A flat face of β-strands offers a binder little to grip. At this site on an anti-sigma regulatory factor, a Ser/Thr protein kinase from Actinocorallia herbida, tryptophans and a leucine lie among arginines, histidines and threonines. A nanobody has to cover the greasy patches while finding partners for the polar groups between them.

Target: MTQDDLFLTLLASPATPGLARTLISQRLTKWNMTDILDNALIVASELLANAVEAAPGAELRLHLRHVQNPRGILFRVWDPSPRAPLPRATAALTLTSIDAAPEDAWDHGGGWGLPIVQSLSTACGHTPTPPKGKWVWSHLTS

Starting nanobody: QVQLQESGGGLVQPGGSLRLSCAASGTIASSFYMGWYRQAPGKERELVASIFDDDEAYYAESVEGRFTISRDNVKNTLYLQMNSLKPEDTAMYYCRDDTSKSWGQGTQVTVSS

In silico complex, binder last:
């Protein structure tokens, strides 16, 4: 499974969205998942834009996996930003501590800071990766 | 909705070991991210270890090299092997499934002589 994955280390730059778009399109075509291609490209653009805003000029990681049960993809972007509060990481998104820190307000108040990702994804979230950084992930079903 | 139940906590001497278990009421095969968190008295809940469905794992610096997270999708159980325990590991330990947004009720770990 990891041999078929798309895994990239990218510098946050103006060229990054176009390259990622091309590579994602090629993988979804290979996997016969063009039914979700438009949504996947929207989600990827939103996750990459969020990562660039959180960590301008930084090294980013992009990971696209073919997944089963249910069939679809798992798409995630890593950035080195410590923005998400570790005590309230993904687990704390349903707790009141969200309303204390705007920079980690993906689900804060007006919903997740990426509402289009939330609306297009079967599931989505974020996961801290000690000692630094986080994955922001989306699962899309085909 | 997945329901999670932790077990395996207890009182142990410094340098000792414990293995925590988190039993799920349904399949965890589609749970892409699961983790163990802990909360000591007077402190905020913090991530201890996390694991993706492909067994990629991450650890807090304070536990790196001493704790090992693993999952068994057949038994629908998440584990945390805790070795070389220290008094500062004393906390309530919680299991989390990020896909379903579920928490367990917690199991107490107390490291004291």

All structures and outcomes here are computed, and none has been tested in the lab. Numbering runs sequentially along each chain rather than by an antibody scheme. Every swap is in the nanobody, and each trial is compared with the running best, initially the starting design.

## Trial 1: Positions 52 and 53

What happens when CDR2 changes phenylalanine 52 to tyrosine and aspartate 53 to asparagine?

Result: The variant is predicted to bind much more weakly. Phe52 rests on the target's Arg76, Thr127 and Trp135, and Asp53 forms a salt bridge with target Arg65. The variant has no reliable placement, and either the added hydroxyl or the lost charge could be responsible.

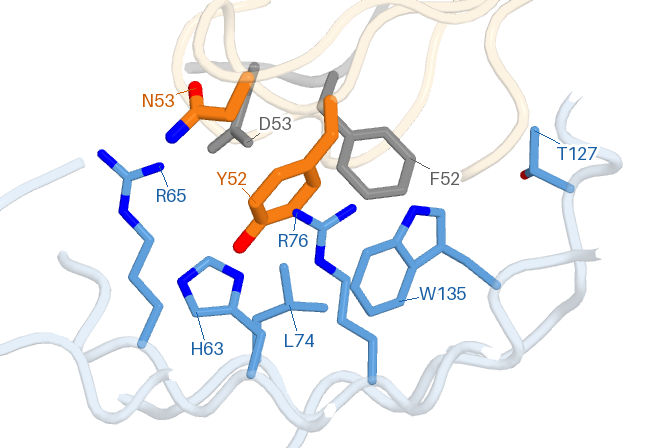
Tyr52 and Asn53 near target Arg65, Arg76 and Trp135, with old side chains gray, new ones orange and target residues blue. In every panel, a dashed line is a polar contact in that particular model; the text follows the consensus of the predictions, so the two can differ.

## Trial 2: Positions 58 and 98

What about tyrosine 58 to histidine in CDR2, with aspartate 98 to asparagine in CDR3?

Result: Predicted binding is far weaker. Tyr58 lies against the target's Thr129 and Trp135 and hydrogen bonds to the latter, while Asp98 hydrogen bonds to target Trp137. Disturbing both tryptophan partners may be too much, though the new pose is too uncertain to tell.

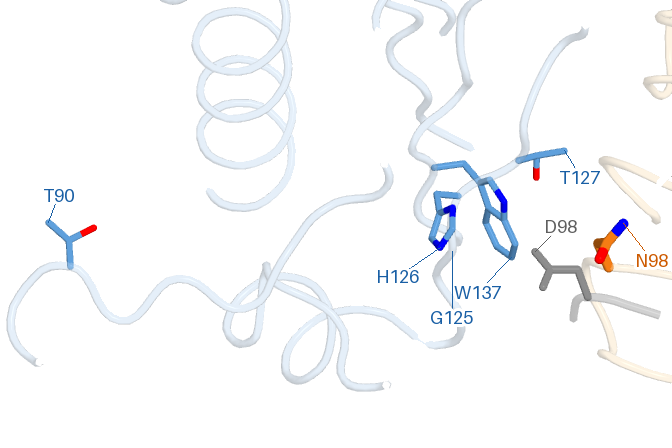
Aspartate 98 to asparagine near target Thr127 and Trp137.

## Trial 3: Positions 58 and 59

How does CDR2 take tyrosine 58 to phenylalanine and tyrosine 59 to tryptophan?

Result: This pair is expected to bind much more weakly, and no dependable pose emerges. Phe58 lacks the hydroxyl for hydrogen bonding to target Trp135, and Trp59 adds bulk where tyrosine only grazes target Pro130. Their effects cannot be separated.

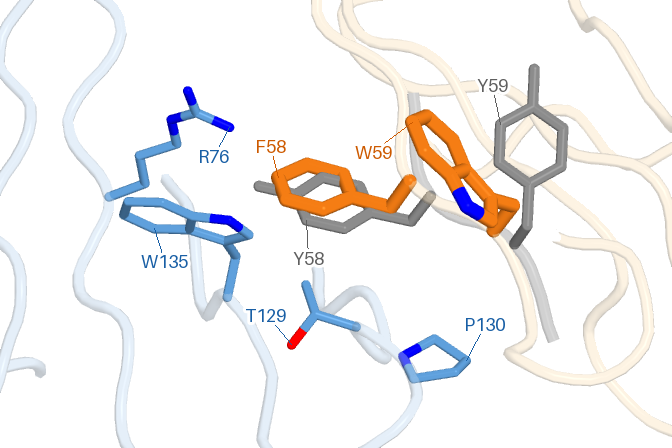
Phe58 and Trp59 near target Thr129, Pro130 and Trp135.

## Trial 4: Positions 96 and 98

What if CDR3 changes arginine 96 to tryptophan and aspartate 98 to asparagine?

Result: Modelled binding weakens sharply, leaving the placement unresolved. Arg96 has no lasting target contact, whereas Asp98 bonds to target Trp137. A second setback involving Asn98 hints that the charge matters, but the bulky tryptophan could also distort the loop.

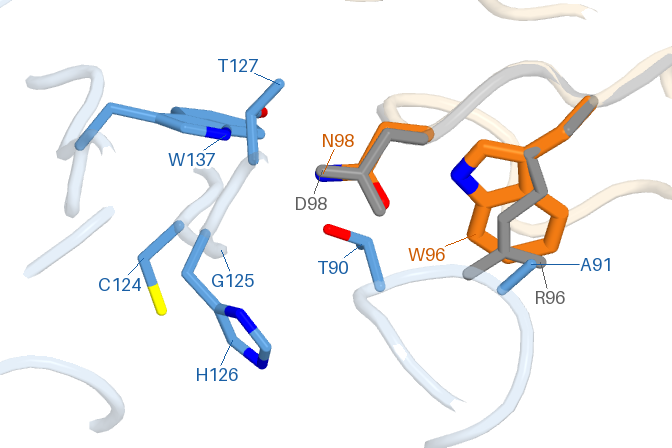
Trp96 and Asn98, laid onto the earlier pose, near target Cys124, Thr127 and Trp137.

## Trial 5: Positions 58 and 98

What follows from tyrosine 58 to serine and aspartate 98 to serine?

Result: The design is predicted to bind far more weakly, with no trustworthy pose. Serine can hydrogen bond, but it may be too short to reach the target's Trp135 and Trp137 as the original residues do.

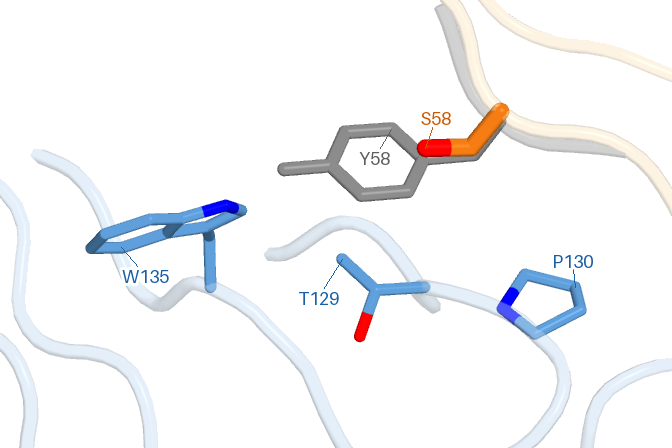
Tyrosine 58 to serine, laid onto the earlier pose, near target Thr129, Pro130 and Trp135.

## Trial 6: Positions 30 and 96

What is the effect of serine 30 to leucine in CDR1, with arginine 96 to lysine?

Result: Predicted binding is about the same, and the starting design stays the running best. Ser30 brushes target Asn69, and Leu30 does little more, also skimming target Gln68. Lys96, like the arginine, has no lasting contact. The nanobody's Asp98 gains a hydrogen bond to target Thr127 without evident benefit.

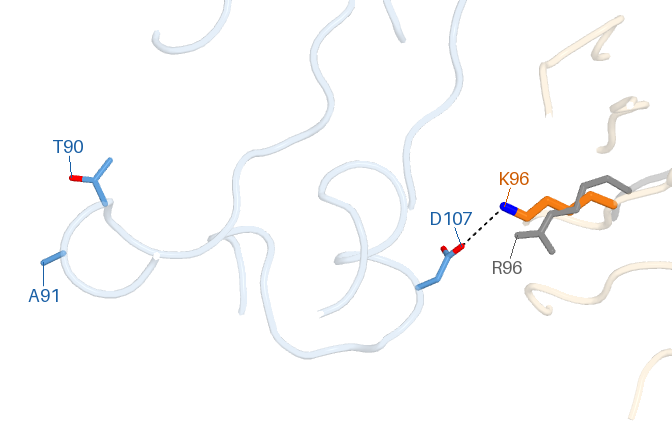
Arginine 96 to lysine near target Thr90, Ala91 and Asp107.

## Trial 7: Positions 30 and 33

How does CDR1 respond to serine 30 to proline and tyrosine 33 to phenylalanine?

Result: The variant is predicted to bind more tightly and becomes the running best. Pro30 settles against target Pro70. Tyr33 packs against target Thr127 alone, but Phe33 also reaches Leu74 and Trp137, suggesting that a ring without a hydroxyl suits this greasy patch. The nanobody's Asp98 moves its hydrogen bond from target Trp137 to Thr127, and its Thr99 now leans on that tryptophan. Either swap may contribute.

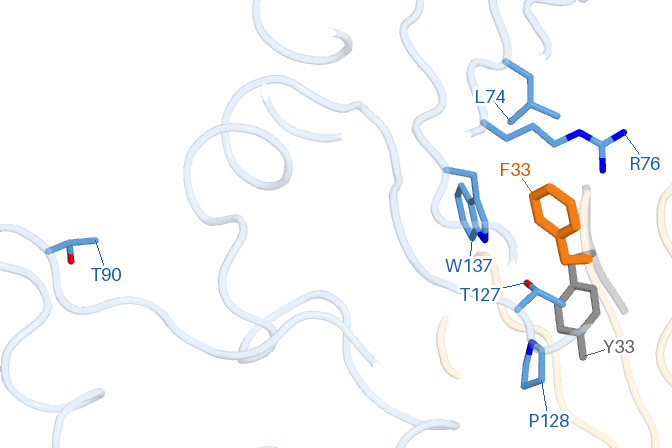
Tyrosine 33 to phenylalanine among target Leu74, Thr127 and Trp137.

## Trial 8: Positions 59 and 100

What comes of tyrosine 59 to glutamate, with serine 100 to threonine in CDR3?

Result: Predicted binding tightens, and both swaps carry forward. Their own contacts do not explain it: position 59 still just grazes target Pro130, and position 100 has no stable partner. Elsewhere, Phe33 trades target Leu74 for Trp135, while Phe52 leaves Trp135 and gains target His63 and Arg65.

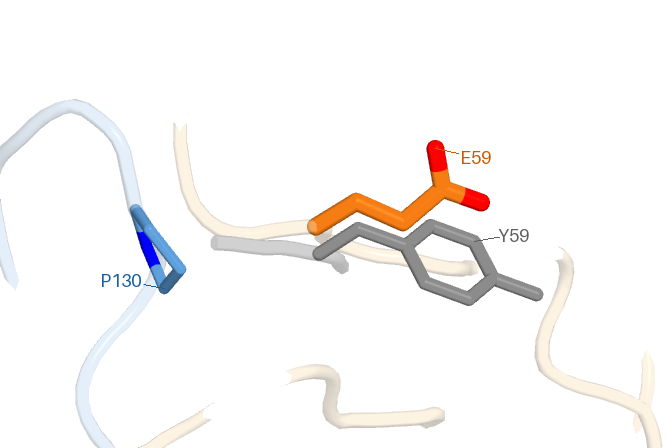
Tyrosine 59 to glutamate beside target Pro130.

## Trial 9: Positions 29 and 32

What if CDR1 changes alanine 29 to serine and phenylalanine 32 to serine?

Result: This design is expected to bind more tightly and takes over as the running best. Ser32 gives up the phenylalanine's packing on target Val67, Leu74 and His139, while Ser29 gains only a light touch on His139. The pose shifts, and Pro30 and Thr99 lose packing too.

In exchange, the nanobody's Ser31 hydrogen bonds to target Arg65, sits against Leu74 and bonds through its backbone to His139. Removing the ring may let the loop settle closer, though neither swap is tested alone.

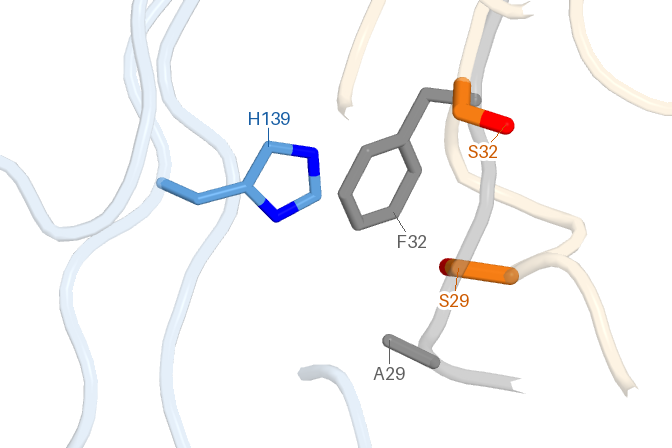
Ser29 and Ser32 near target His139, with the old binder laid onto the new pose.

## Trial 10: Positions 31 and 58

What do serine 31 to proline and tyrosine 58 to arginine do?

Result: The variant is predicted to bind much more weakly. Pro31, with neither a hydroxyl nor a backbone NH, loses the hydrogen bonds to target Arg65 and His139 and rests on Val67 instead. Arg58 exchanges target Thr129 and Trp135 for packing and a backbone hydrogen bond at Pro130, but comes close to target Arg61. Lost bonds and charge repulsion probably share the cost.

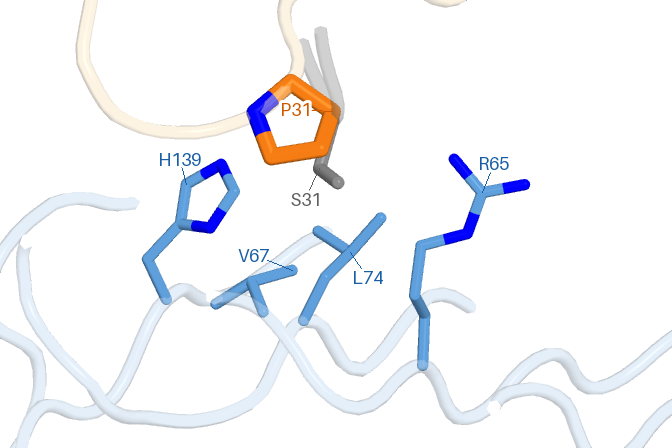
Serine 31 to proline near target Arg65, Val67, Leu74 and His139.

## Trial 11: Positions 101 and 102

How does CDR3 fare with lysine 101 to serine and serine 102 to arginine?

Result: Modelled binding is essentially unchanged, so the running best stands. Lys101's hydrogen bond to the backbone of target Cys124 disappears, and neither new residue finds a steady partner. That bond seems dispensable in this pairing.

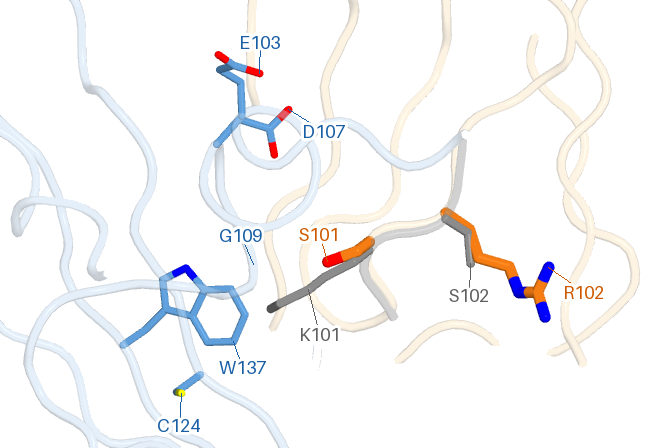
Ser101 and Arg102 near target Asp107, Cys124 and Trp137.

## Trial 12: Positions 50 and 58

What happens with serine 50 to threonine and tyrosine 58 to aspartate, both in CDR2?

Result: Predicted binding holds roughly level, and the swaps are not kept. Thr50 packs against target Thr127, which serine only brushes. Asp58 keeps the contact with target Thr129 but loses the bond to Trp135. A ring at 58 is therefore not essential here, perhaps because Thr50 compensates or an acid suits the nearby target arginines.

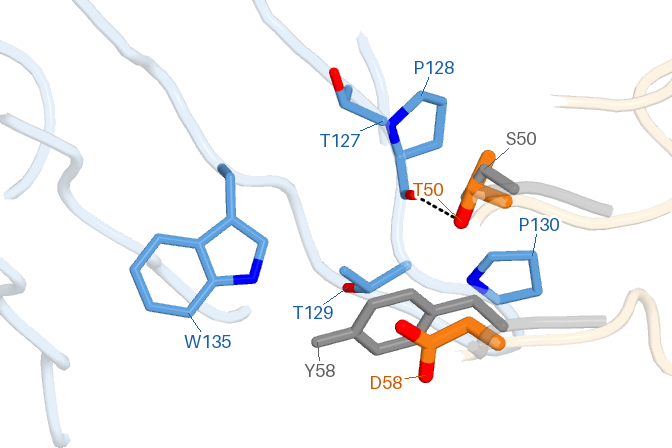
Thr50 and Asp58 near target Thr127, Thr129 and Trp135.

## Trial 13: Positions 33 and 52

What about phenylalanine 33 to leucine and phenylalanine 52 to tyrosine?

Result: The pair is predicted to bind far more weakly. Phe33 covers target Thr127, Trp135 and Trp137, and Phe52 covers target His63, Arg65, Leu74 and Arg76. The variant adopts a different pose, with Leu33 on target Leu8 and Tyr52 on Leu6 and Leu8. The two phenylalanines together appear to anchor the nanobody at its site.

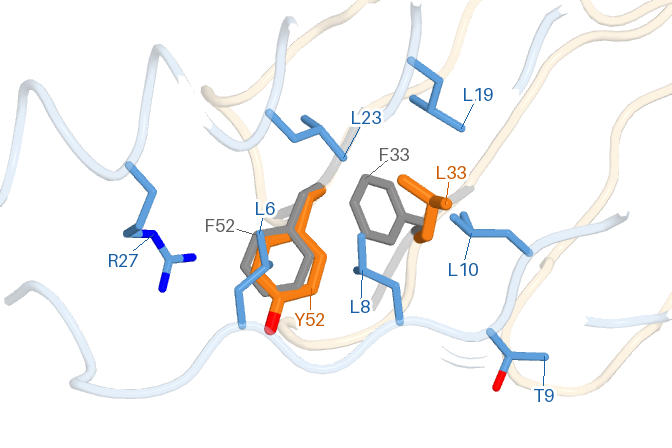
Leu33 and Tyr52 near target Leu6 and Leu8, with the old binder laid onto the new pose.

## Trial 14: Positions 56 and 58

How does CDR2 handle glutamate 56 to lysine and tyrosine 58 to leucine?

Result: Expected binding falls steeply, and no convincing pose remains. Glu56 forms a salt bridge with target Arg76, and both it and Tyr58 hydrogen bond to target Trp135. Lysine would face a like charge and leucine's side chain cannot hydrogen bond, which plausibly explains the drop.

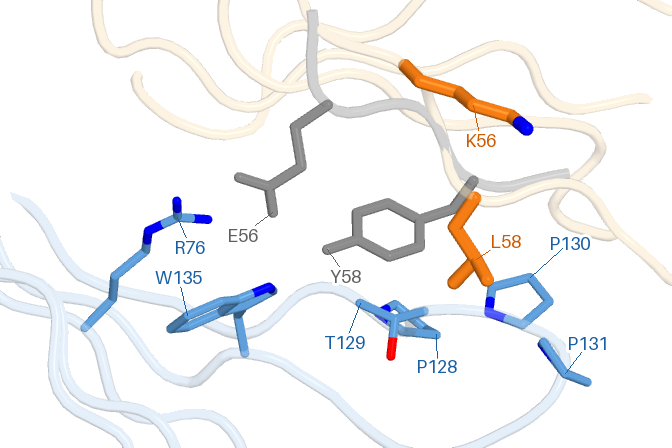
Lys56 and Leu58, laid onto the earlier pose, near target Arg76, Thr129 and Trp135.

## Trial 15: Positions 30 and 33

What results from proline 30 to glycine and phenylalanine 33 to arginine?

Result: Binding is predicted to be much weaker, with the placement uncertain. Pro30 only skims target Arg65, but glycine may loosen the loop. Arg33 would put a positive charge where phenylalanine covers the target's tryptophans, near its Arg76.

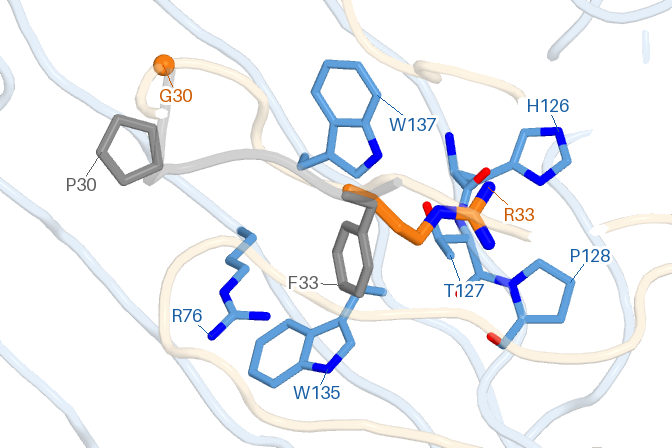
Gly30 and Arg33, laid onto the earlier pose, with target Arg76, Trp135 and Trp137.

## Trial 16: Positions 53 and 101

What is the effect of aspartate 53 to tyrosine and lysine 101 to arginine?

Result: The variant is predicted to bind far more weakly. Tyr53 makes only glancing contact with target Arg65, in place of a salt bridge. Arg101 keeps the bond to the target's Cys124 backbone and adds packing on Asp107. The pose shifts, and Ser31 leaves target Leu74. The lost salt bridge is the likelier cause.

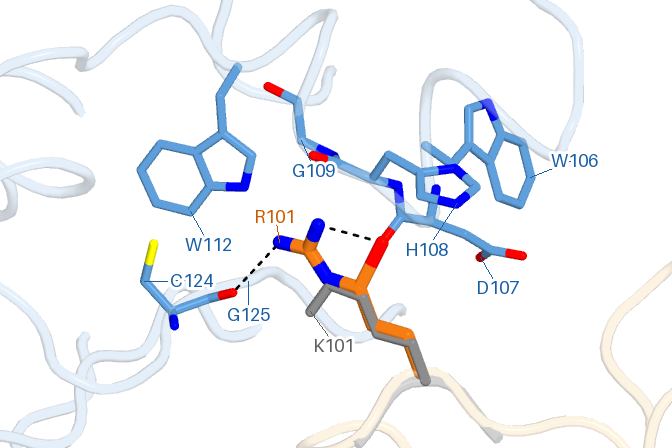
Lysine 101 to arginine near target Asp107 and Cys124.

## What this target wants

The overall best comes from trial 9 and is predicted to bind much more tightly than the start, with a confidently modelled interface. It carries Ser29, Pro30, Ser32, Phe33, Glu59 and Thr100.

Final nanobody: QVQLQESGGGLVQPGGSLRLSCAASGTISPSSFMGWYRQAPGKERELVASIFDDDEAYEAESVEGRFTISRDNVKNTLYLQMNSLKPEDTAMYYCRDDTTKSWGQGTQVTVSS

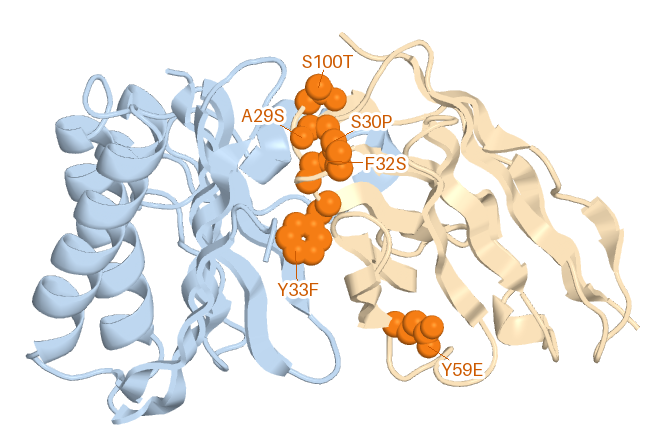
The final complex, with the target pale blue, the nanobody pale orange and side chains that differ from the start as orange spheres.

Since every swap came in a pair, lessons about single positions are inferences. The predictions favor phenylalanines at 33 and 52, covering the target's tryptophans and the patch around its Leu74. Beside them, they favor acids at 53 and 56 to meet target Arg65 and Arg76. Ser31 supplies hydrogen bonds, apparently helped by a small neighbour at 32, and Asp98 bonds to target Thr127. The framework's Leu47 and Glu61 rest on the target's Pro128, Pro130 and Pro131.

Position 58 does well with tyrosine and accepts aspartate alongside Thr50, while 101 and 102 allow some freedom. The predictions argue against positive charge at 33, 56 or 58, tyrosine at 52, proline at 31, and removing the acid at 53 or 98.